Biochemist: What surface does this minibinder cover on the Clp protease adapter ClpS from Kocuria?

The target is: MVSQSAQNLPVASESAAETSPESAPSSDVGLLERPTEDTPWRVIVWNDPVNLMSYVTYVFRAHFHYSESKARSLMMAVHQDGKAVVFTGGREEAERHTSAMHGYGLWATFDKDGG

The starting binder is: SEEAERALFEAFRDMNREHRARFPDLYERYRRLGPEGLREDPELFTPPPEAIESFERLFERVMRELRRRYPGIEVRMELL

Backbone model:
Amino acid sequence: MVSQSAQNLPVASESAAETSPESAPSSDVGLLERPTEDTPWRVIVWNDPVNLMSYVTYVFRAHFHYSESKARSLMMAVHQDGKAVVFTGGREEAERHTSAMHGYGLWATFDKDGG
Amino acid sequence: SEEAERALFEAFRDMNREHRARFPDLYERYRRLGPEGLREDPELFTPPPEAIESFERLFERVMRELRRRYPGIEVRMELL
């Protein structure tokens, strides 16, 4: 069971109060609704005690194309805090990244941001 | 070089895979305890000495091979 384990997804009600949609023309009509109110999905990497700091840093650089300093910061959060959010985005992307992390031998889950 | 970095990545990935195959009960226990277990009692995730020793030997073997192909390559063994 993942950390937030809420069966009932918390409603992300922080949708921005829009002042005015001046510029962005809407895309197409109602058949393909824009996915604008989905809260972001996050990918979490958990501390796996038999893994190398340098390897984990490299995975974050190679897979996500993060800078060395960002990849190290995320790795240090895994080491120090037991976990780090390494990606946020759409559900399919989060799922693909989580599968990729598993293929690299990292302990990862994905879930919807409850906050 | 990028060739050396890719070789490192692949070697360490394979090393992790081999270590998981050597200690299947350990990694199954980690999966069963899950993130909740890690939060409540991190000491349950301390690897036994033989798992650490095995990982160290795998690391030494991997680095010996990589240094032969890429002289001067240096990586410290720092566990997560």

Structural biologist: It covers the target's Asn47 to Leu52 loop, the adjoining helix bearing Tyr55 and Tyr58, and a patch around Trp107. The binder's last residue, Leu80, sits among target Val56, Met75 and Val78. All structures and outcomes here come from computation, not experiment.

Biochemist: What does Gly34Ser/Phe45Tyr/Glu78Arg do to the binder?

Structural biologist: Predicted affinity falls. All three changes lie in loops. Arg78 keeps the backbone hydrogen bond to target Met53 but brings positive charge near target Arg72, which may repel it. Tyr45 loses phenylalanine's contact with target Trp107, another possible cost.

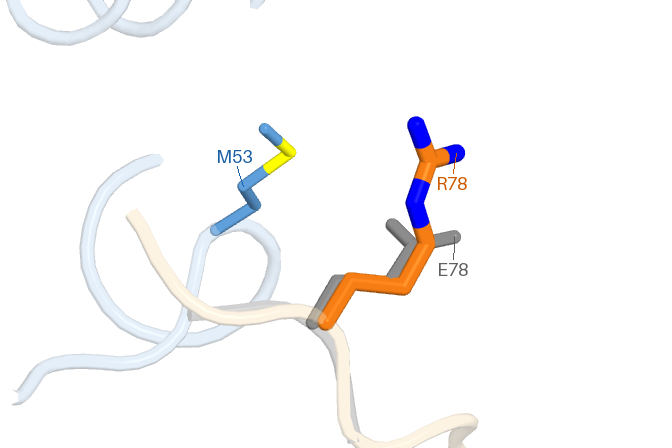
Glu78Arg beside target Met53, with the old side chain gray, the new one orange and the target blue. Throughout, dashed lines are the polar contacts of just the one model drawn; the description keeps to bonds found in a majority of the models.

Biochemist: And Arg39Glu/Pro47Val/Leu79Ile?

Structural biologist: Predicted affinity falls sharply, and the binder cannot be placed reliably. Its Pro47 normally rests against target Pro49 and Val50. Losing that rigid ring may loosen the loop, though the three changes cannot be separated.

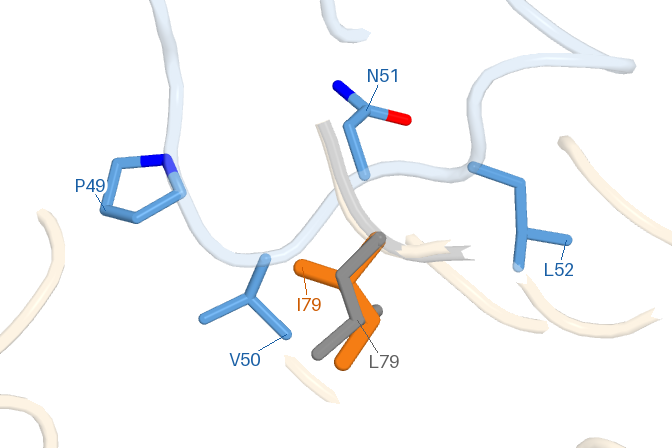
Leu79Ile overlaid on the earlier pose, near target Pro49 through Leu52.

Biochemist: How about Pro35Tyr/Glu78Phe?

Structural biologist: There is a large fall in predicted affinity. In the starting binder, Pro35 in helix 3 meets target Trp46 and Trp107, and Glu78 meets target Met53. The variant has no dependable structure to show how the bulkier rings behave.

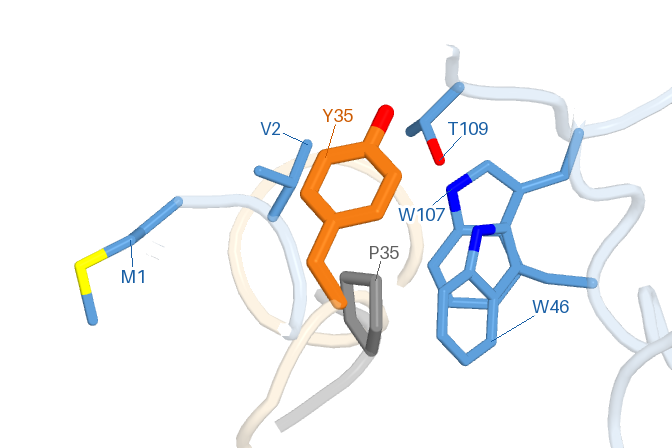
Pro35Tyr overlaid on the earlier pose, near target Trp46, Trp107 and Thr109.

Biochemist: What happens with Asn16His/Arg39Gln/Met77Val?

Structural biologist: Predicted affinity falls steeply. His16, in helix 1, still hydrogen-bonds to target Asn51, but the binder shifts, and its Met15 and His19 lose contact with target Leu52 and Val50. The ring may fit awkwardly here.

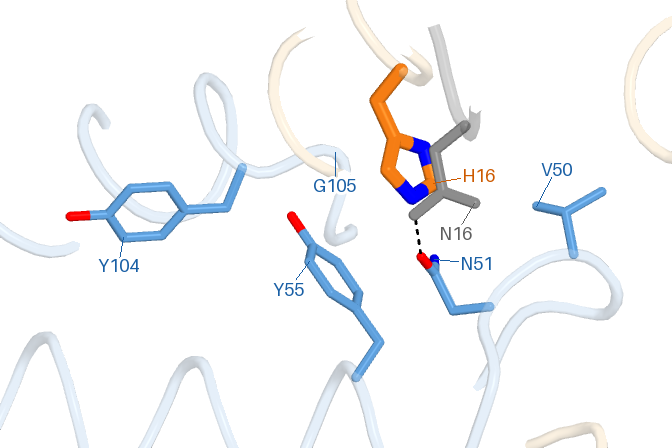
Asn16His among target Asn51, Tyr55 and Gly105.

Biochemist: And Tyr27Trp/Leu38Gln/Phe55Ala?

Structural biologist: Predicted affinity falls. Trp27, in helix 2, gains contact with target Asp48 and Gly105. However, Gln38 gives up leucine's hold on target Trp107, and Ala55, in helix 4, no longer reaches target Val50 and Leu52. The lost hydrophobic contact probably outweighs any gain.

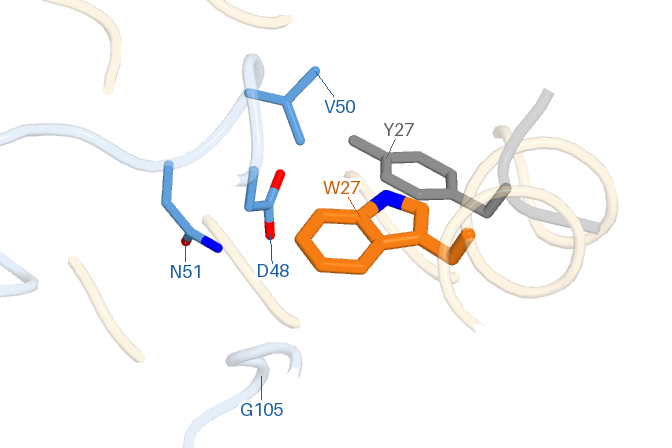
Tyr27Trp beside target Asp48 and Gly105.

Biochemist: What about Phe12Leu/Pro35Tyr/Arg39Glu?

Structural biologist: Predicted affinity is essentially unchanged, so the start remains the working design. Leu12 preserves contact with target Leu52 and Tyr55, Tyr35 adds target Thr109, and Glu39 forms a salt bridge with target Lys83. The binder's Arg20 loses its hydrogen bond to target Gly105, perhaps offsetting those additions. Tyr35 and Glu39 are tolerated here, casting suspicion on their earlier companions.

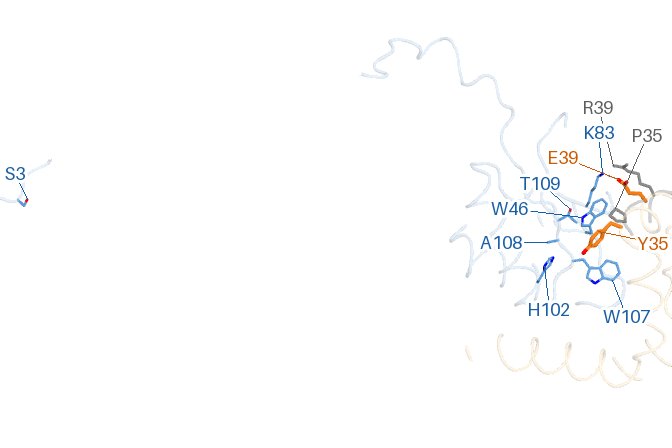
Pro35Tyr/Arg39Glu with target Trp46, Lys83, Trp107 and Thr109.

Biochemist: And Asn16Ile/Arg39Gln?

Structural biologist: Predicted affinity rises, and this becomes the working design. Ile16 gives up the hydrogen bond to target Asn51 but stays against target Tyr55, whose ring plausibly suits a nonpolar neighbor. Position 39 goes from grazing target Lys83 to no lasting contact, so Ile16 seems the likelier contributor.

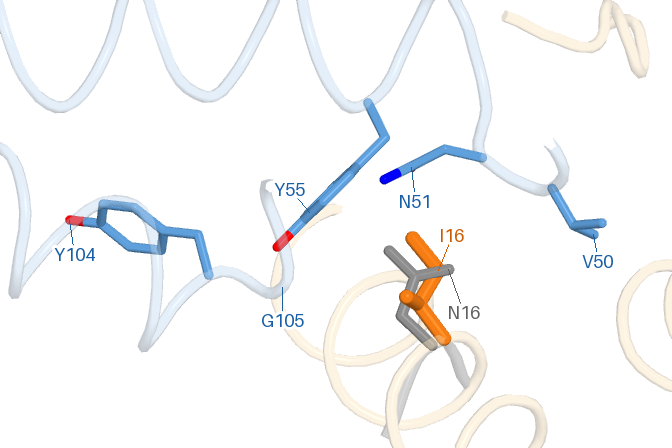
Asn16Ile near target Asn51, Tyr55 and Gly105.

Biochemist: What does Phe12Leu/Arg17Leu/Tyr27Trp do?

Structural biologist: Predicted affinity rises, and all three are carried forward. Leu12 covers target Leu52 and Tyr55 as phenylalanine does, while Trp27 turns a glancing contact with target Asp48 into a firmer one. Leu17 loses arginine's hydrogen bond to the backbone of target Gly103. These contacts don't reveal which change helps.

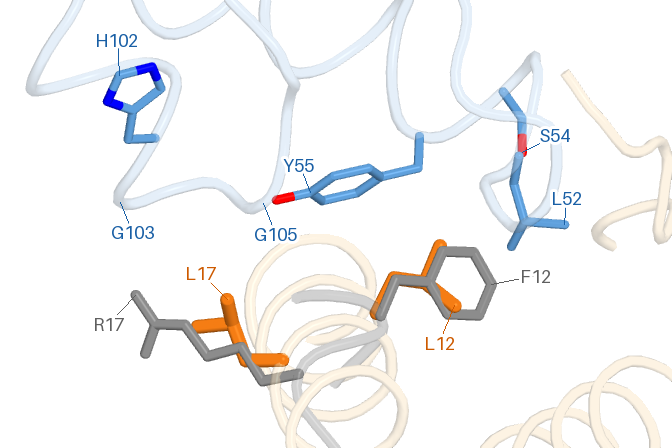
Phe12Leu/Arg17Leu with target Leu52, Tyr55 and Gly103.

Biochemist: How does His19Tyr/Phe45Val/Leu80Thr fare?

Structural biologist: Its predicted affinity falls a long way. Positions 19 and 45 keep their contacts, but Thr80 loses leucine's packing with target Met53, Val56, Met75 and Val78, along with the backbone hydrogen bonds. Threonine is probably too short and polar for that hydrophobic pocket.

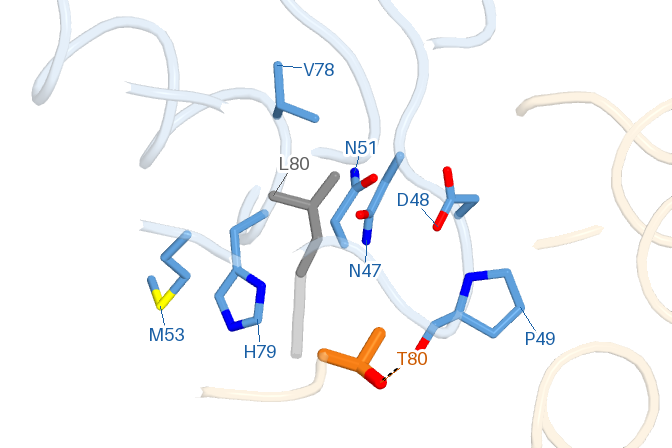
Leu80Thr among target Asn51, Met53, Val78 and His79.

Biochemist: And Phe9Glu/Arg20Glu/Leu80Val?

Structural biologist: Predicted affinity falls heavily, with no trustworthy placement. The old contacts suggest three problems. Glu9 puts charge where phenylalanine nestles among target Tyr55, Tyr58, Val59 and Tyr104. Glu20 reverses a charge paired with target Asp48, and Val80 shortens the side chain in the pocket.

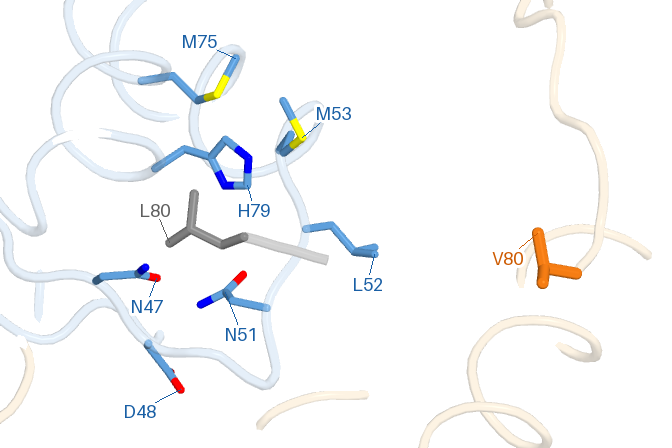
Leu80Val overlaid on the earlier pose, near target Asn51, Met53 and Met75.

Biochemist: What about Leu12Phe/Leu79Asn/Leu80Met?

Structural biologist: The fall in predicted affinity is large, and the contacts explain it poorly. Met80 still occupies the pocket, Phe12 keeps the same partners, and Asn79 adds hydrogen bonds to the target backbone at Val50 and Asn51. The visible loss is the contact between binder Arg20 and target Gly105.

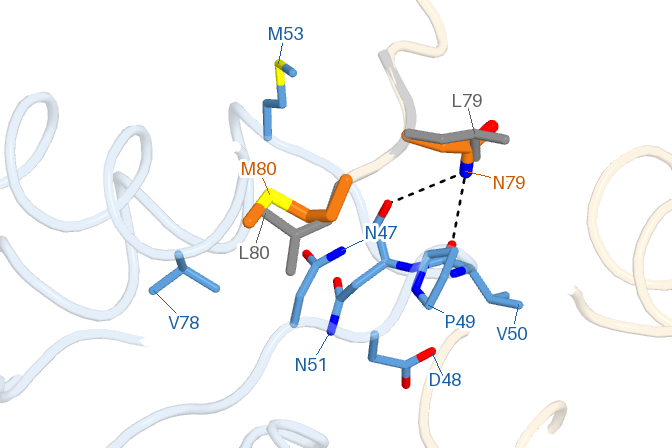
Leu79Asn/Leu80Met beside target Val50, Asn51, Met53 and Val78.

Biochemist: And Arg31Glu/Leu38Arg/Asp41His?

Structural biologist: Predicted affinity rises, and the working design takes all three. By now Leu38, in helix 3, only brushes target Trp107. Arg38 lies against that ring and hydrogen-bonds to the backbone of target Asn47, a double role suited to its long chain and polar tip. Glu31 and His41 make no stable target contact, so Arg38 is the likeliest cause.

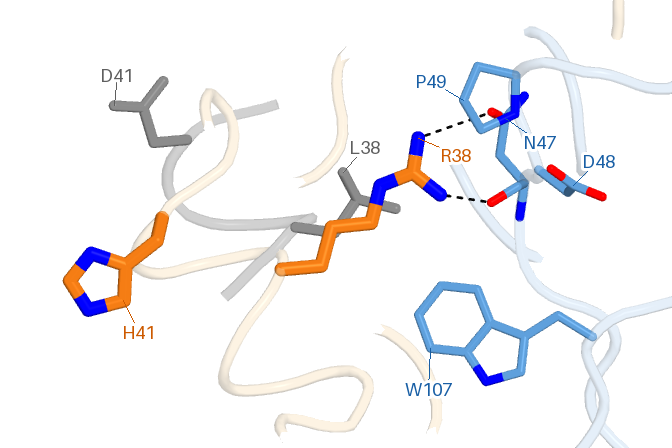
Leu38Arg/Asp41His with target Asn47 and Trp107.

Biochemist: What comes of Phe9Arg/Leu12Pro/Leu80Thr?

Structural biologist: Predicted affinity falls drastically, and no reliable complex emerges. Arg9 and Thr80 replace hydrophobic anchors in the target's tyrosine cluster and pocket. Pro12 removes the leucine beside target Leu52 and may also disrupt helix 1.

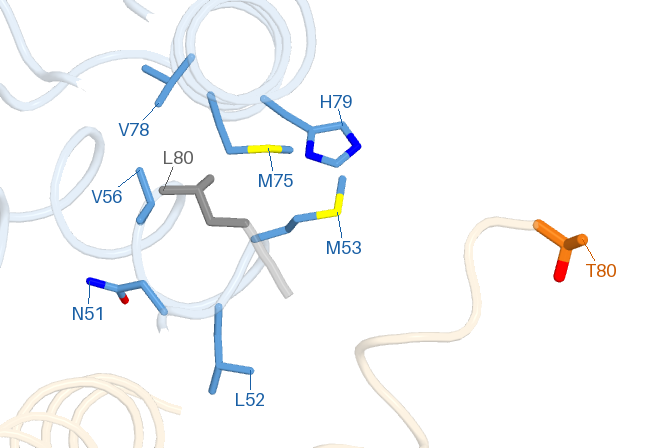
Leu80Thr overlaid on the earlier pose, among target Val56, Met75 and Val78.

Biochemist: And Ile16Glu/Arg20Ala/Leu80Ala?

Structural biologist: Here predicted affinity falls sharply. Ala80 retains backbone hydrogen bonds to target Asn47 and Asn51 but leaves the pocket's hydrophobic walls untouched, and Ala20 loses target Gly105. Glu16 gains a hydrogen bond to the backbone of target Leu52, apparently too little to compensate.

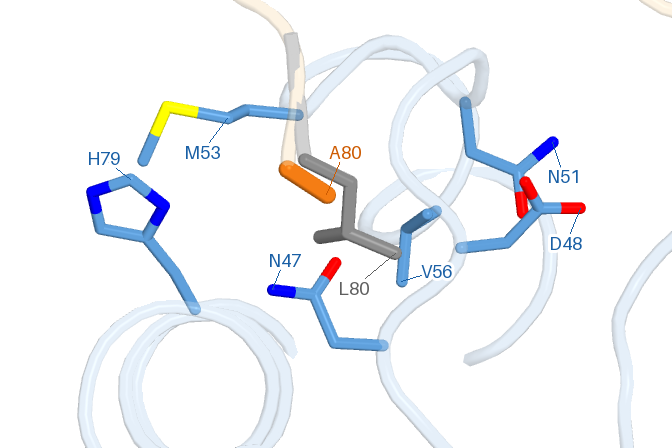
Leu80Ala near target Asn47, Asn51 and Val56, with the old binder overlaid on the new pose.

Biochemist: How about Ile16Asn/Arg22Leu?

Structural biologist: Predicted affinity falls far below the working design's. Ile16 fits against target Asn51, Tyr55 and Gly105, whereas Asn16 merely skims them. Position 22 has no lasting target contact either way, which strengthens the case for isoleucine, although Leu22 could affect the binder's own fold.

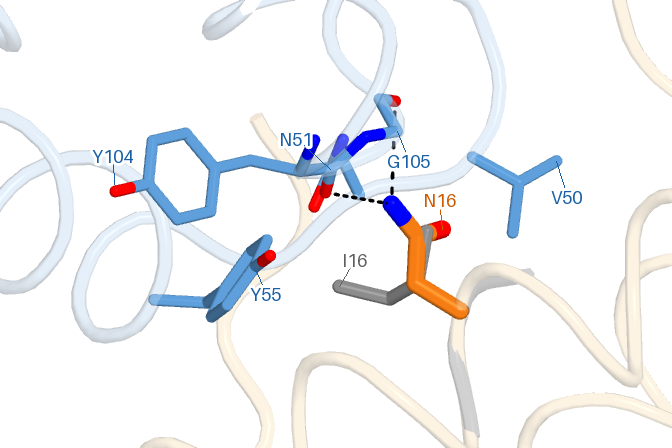
Ile16Asn near target Asn51, Tyr55 and Gly105, with the old binder overlaid on the new pose.

Biochemist: And His19Lys/Arg20Lys/Pro35Ala?

Structural biologist: Predicted affinity falls. Lys19 and Ala35 keep their contacts with target Val50 and Trp46. Lys20 hydrogen-bonds to the target backbone at His102 instead of Gly105, suggesting that positive charge alone may not replace arginine's reach and shape.

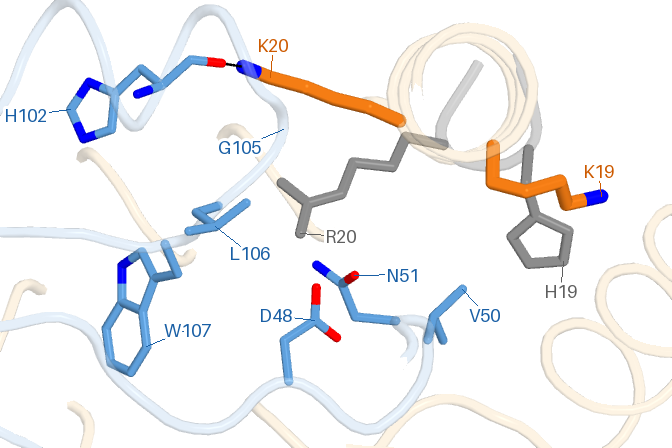
His19Lys/Arg20Lys with target Val50, His102 and Gly105.

Biochemist: Which design comes out best overall?

Structural biologist: The one carrying Phe12Leu/Asn16Ile/Arg17Leu/Tyr27Trp/Arg31Glu/Leu38Arg/Arg39Gln/Asp41His. Its predicted affinity is far above the start's, and its interface is modelled with confidence.

Its sequence is: SEEAERALFEALRDMILEHRARFPDLWERYERLGPEGRQEHPELFTPPPEAIESFERLFERVMRELRRRYPGIEVRMELL

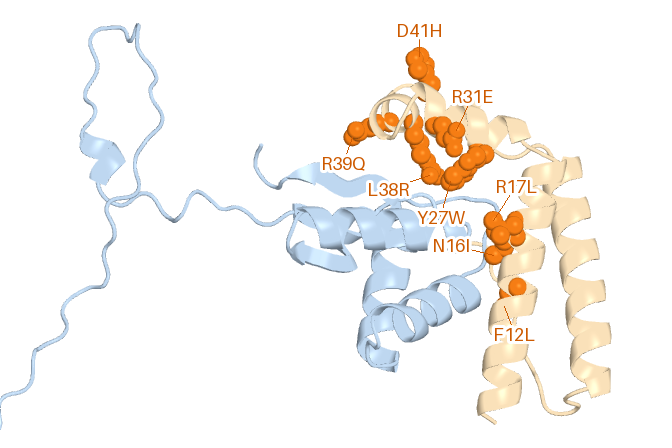
The final complex, with the target pale blue, the binder pale orange and the changed side chains as orange spheres.

Biochemist: So what does this target want from a binder?

Structural biologist: The predictions favor hydrophobic anchors: the binder's Leu80 filling the pocket while its backbone forms hydrogen bonds, and its Phe9 sitting in the tyrosine cluster. They favor nonpolar Leu12 and Ile16 against target Tyr55, with the binder's Pro47, Phe55 and Phe59 covering the target loop from Pro49 to Leu52. Nearby, arginines at binder positions 20 and 38 bond to the target backbone, and binder Trp27 rests against target Trp107.

They disfavor small or polar residues at binder position 80, charge at 9, proline at 12 and polar residues at 16. Because the changes come in groups, each preference is an inference. Across these variants, extra hydrogen bonds are a poor guide to predicted affinity, especially when hydrophobic packing is lost.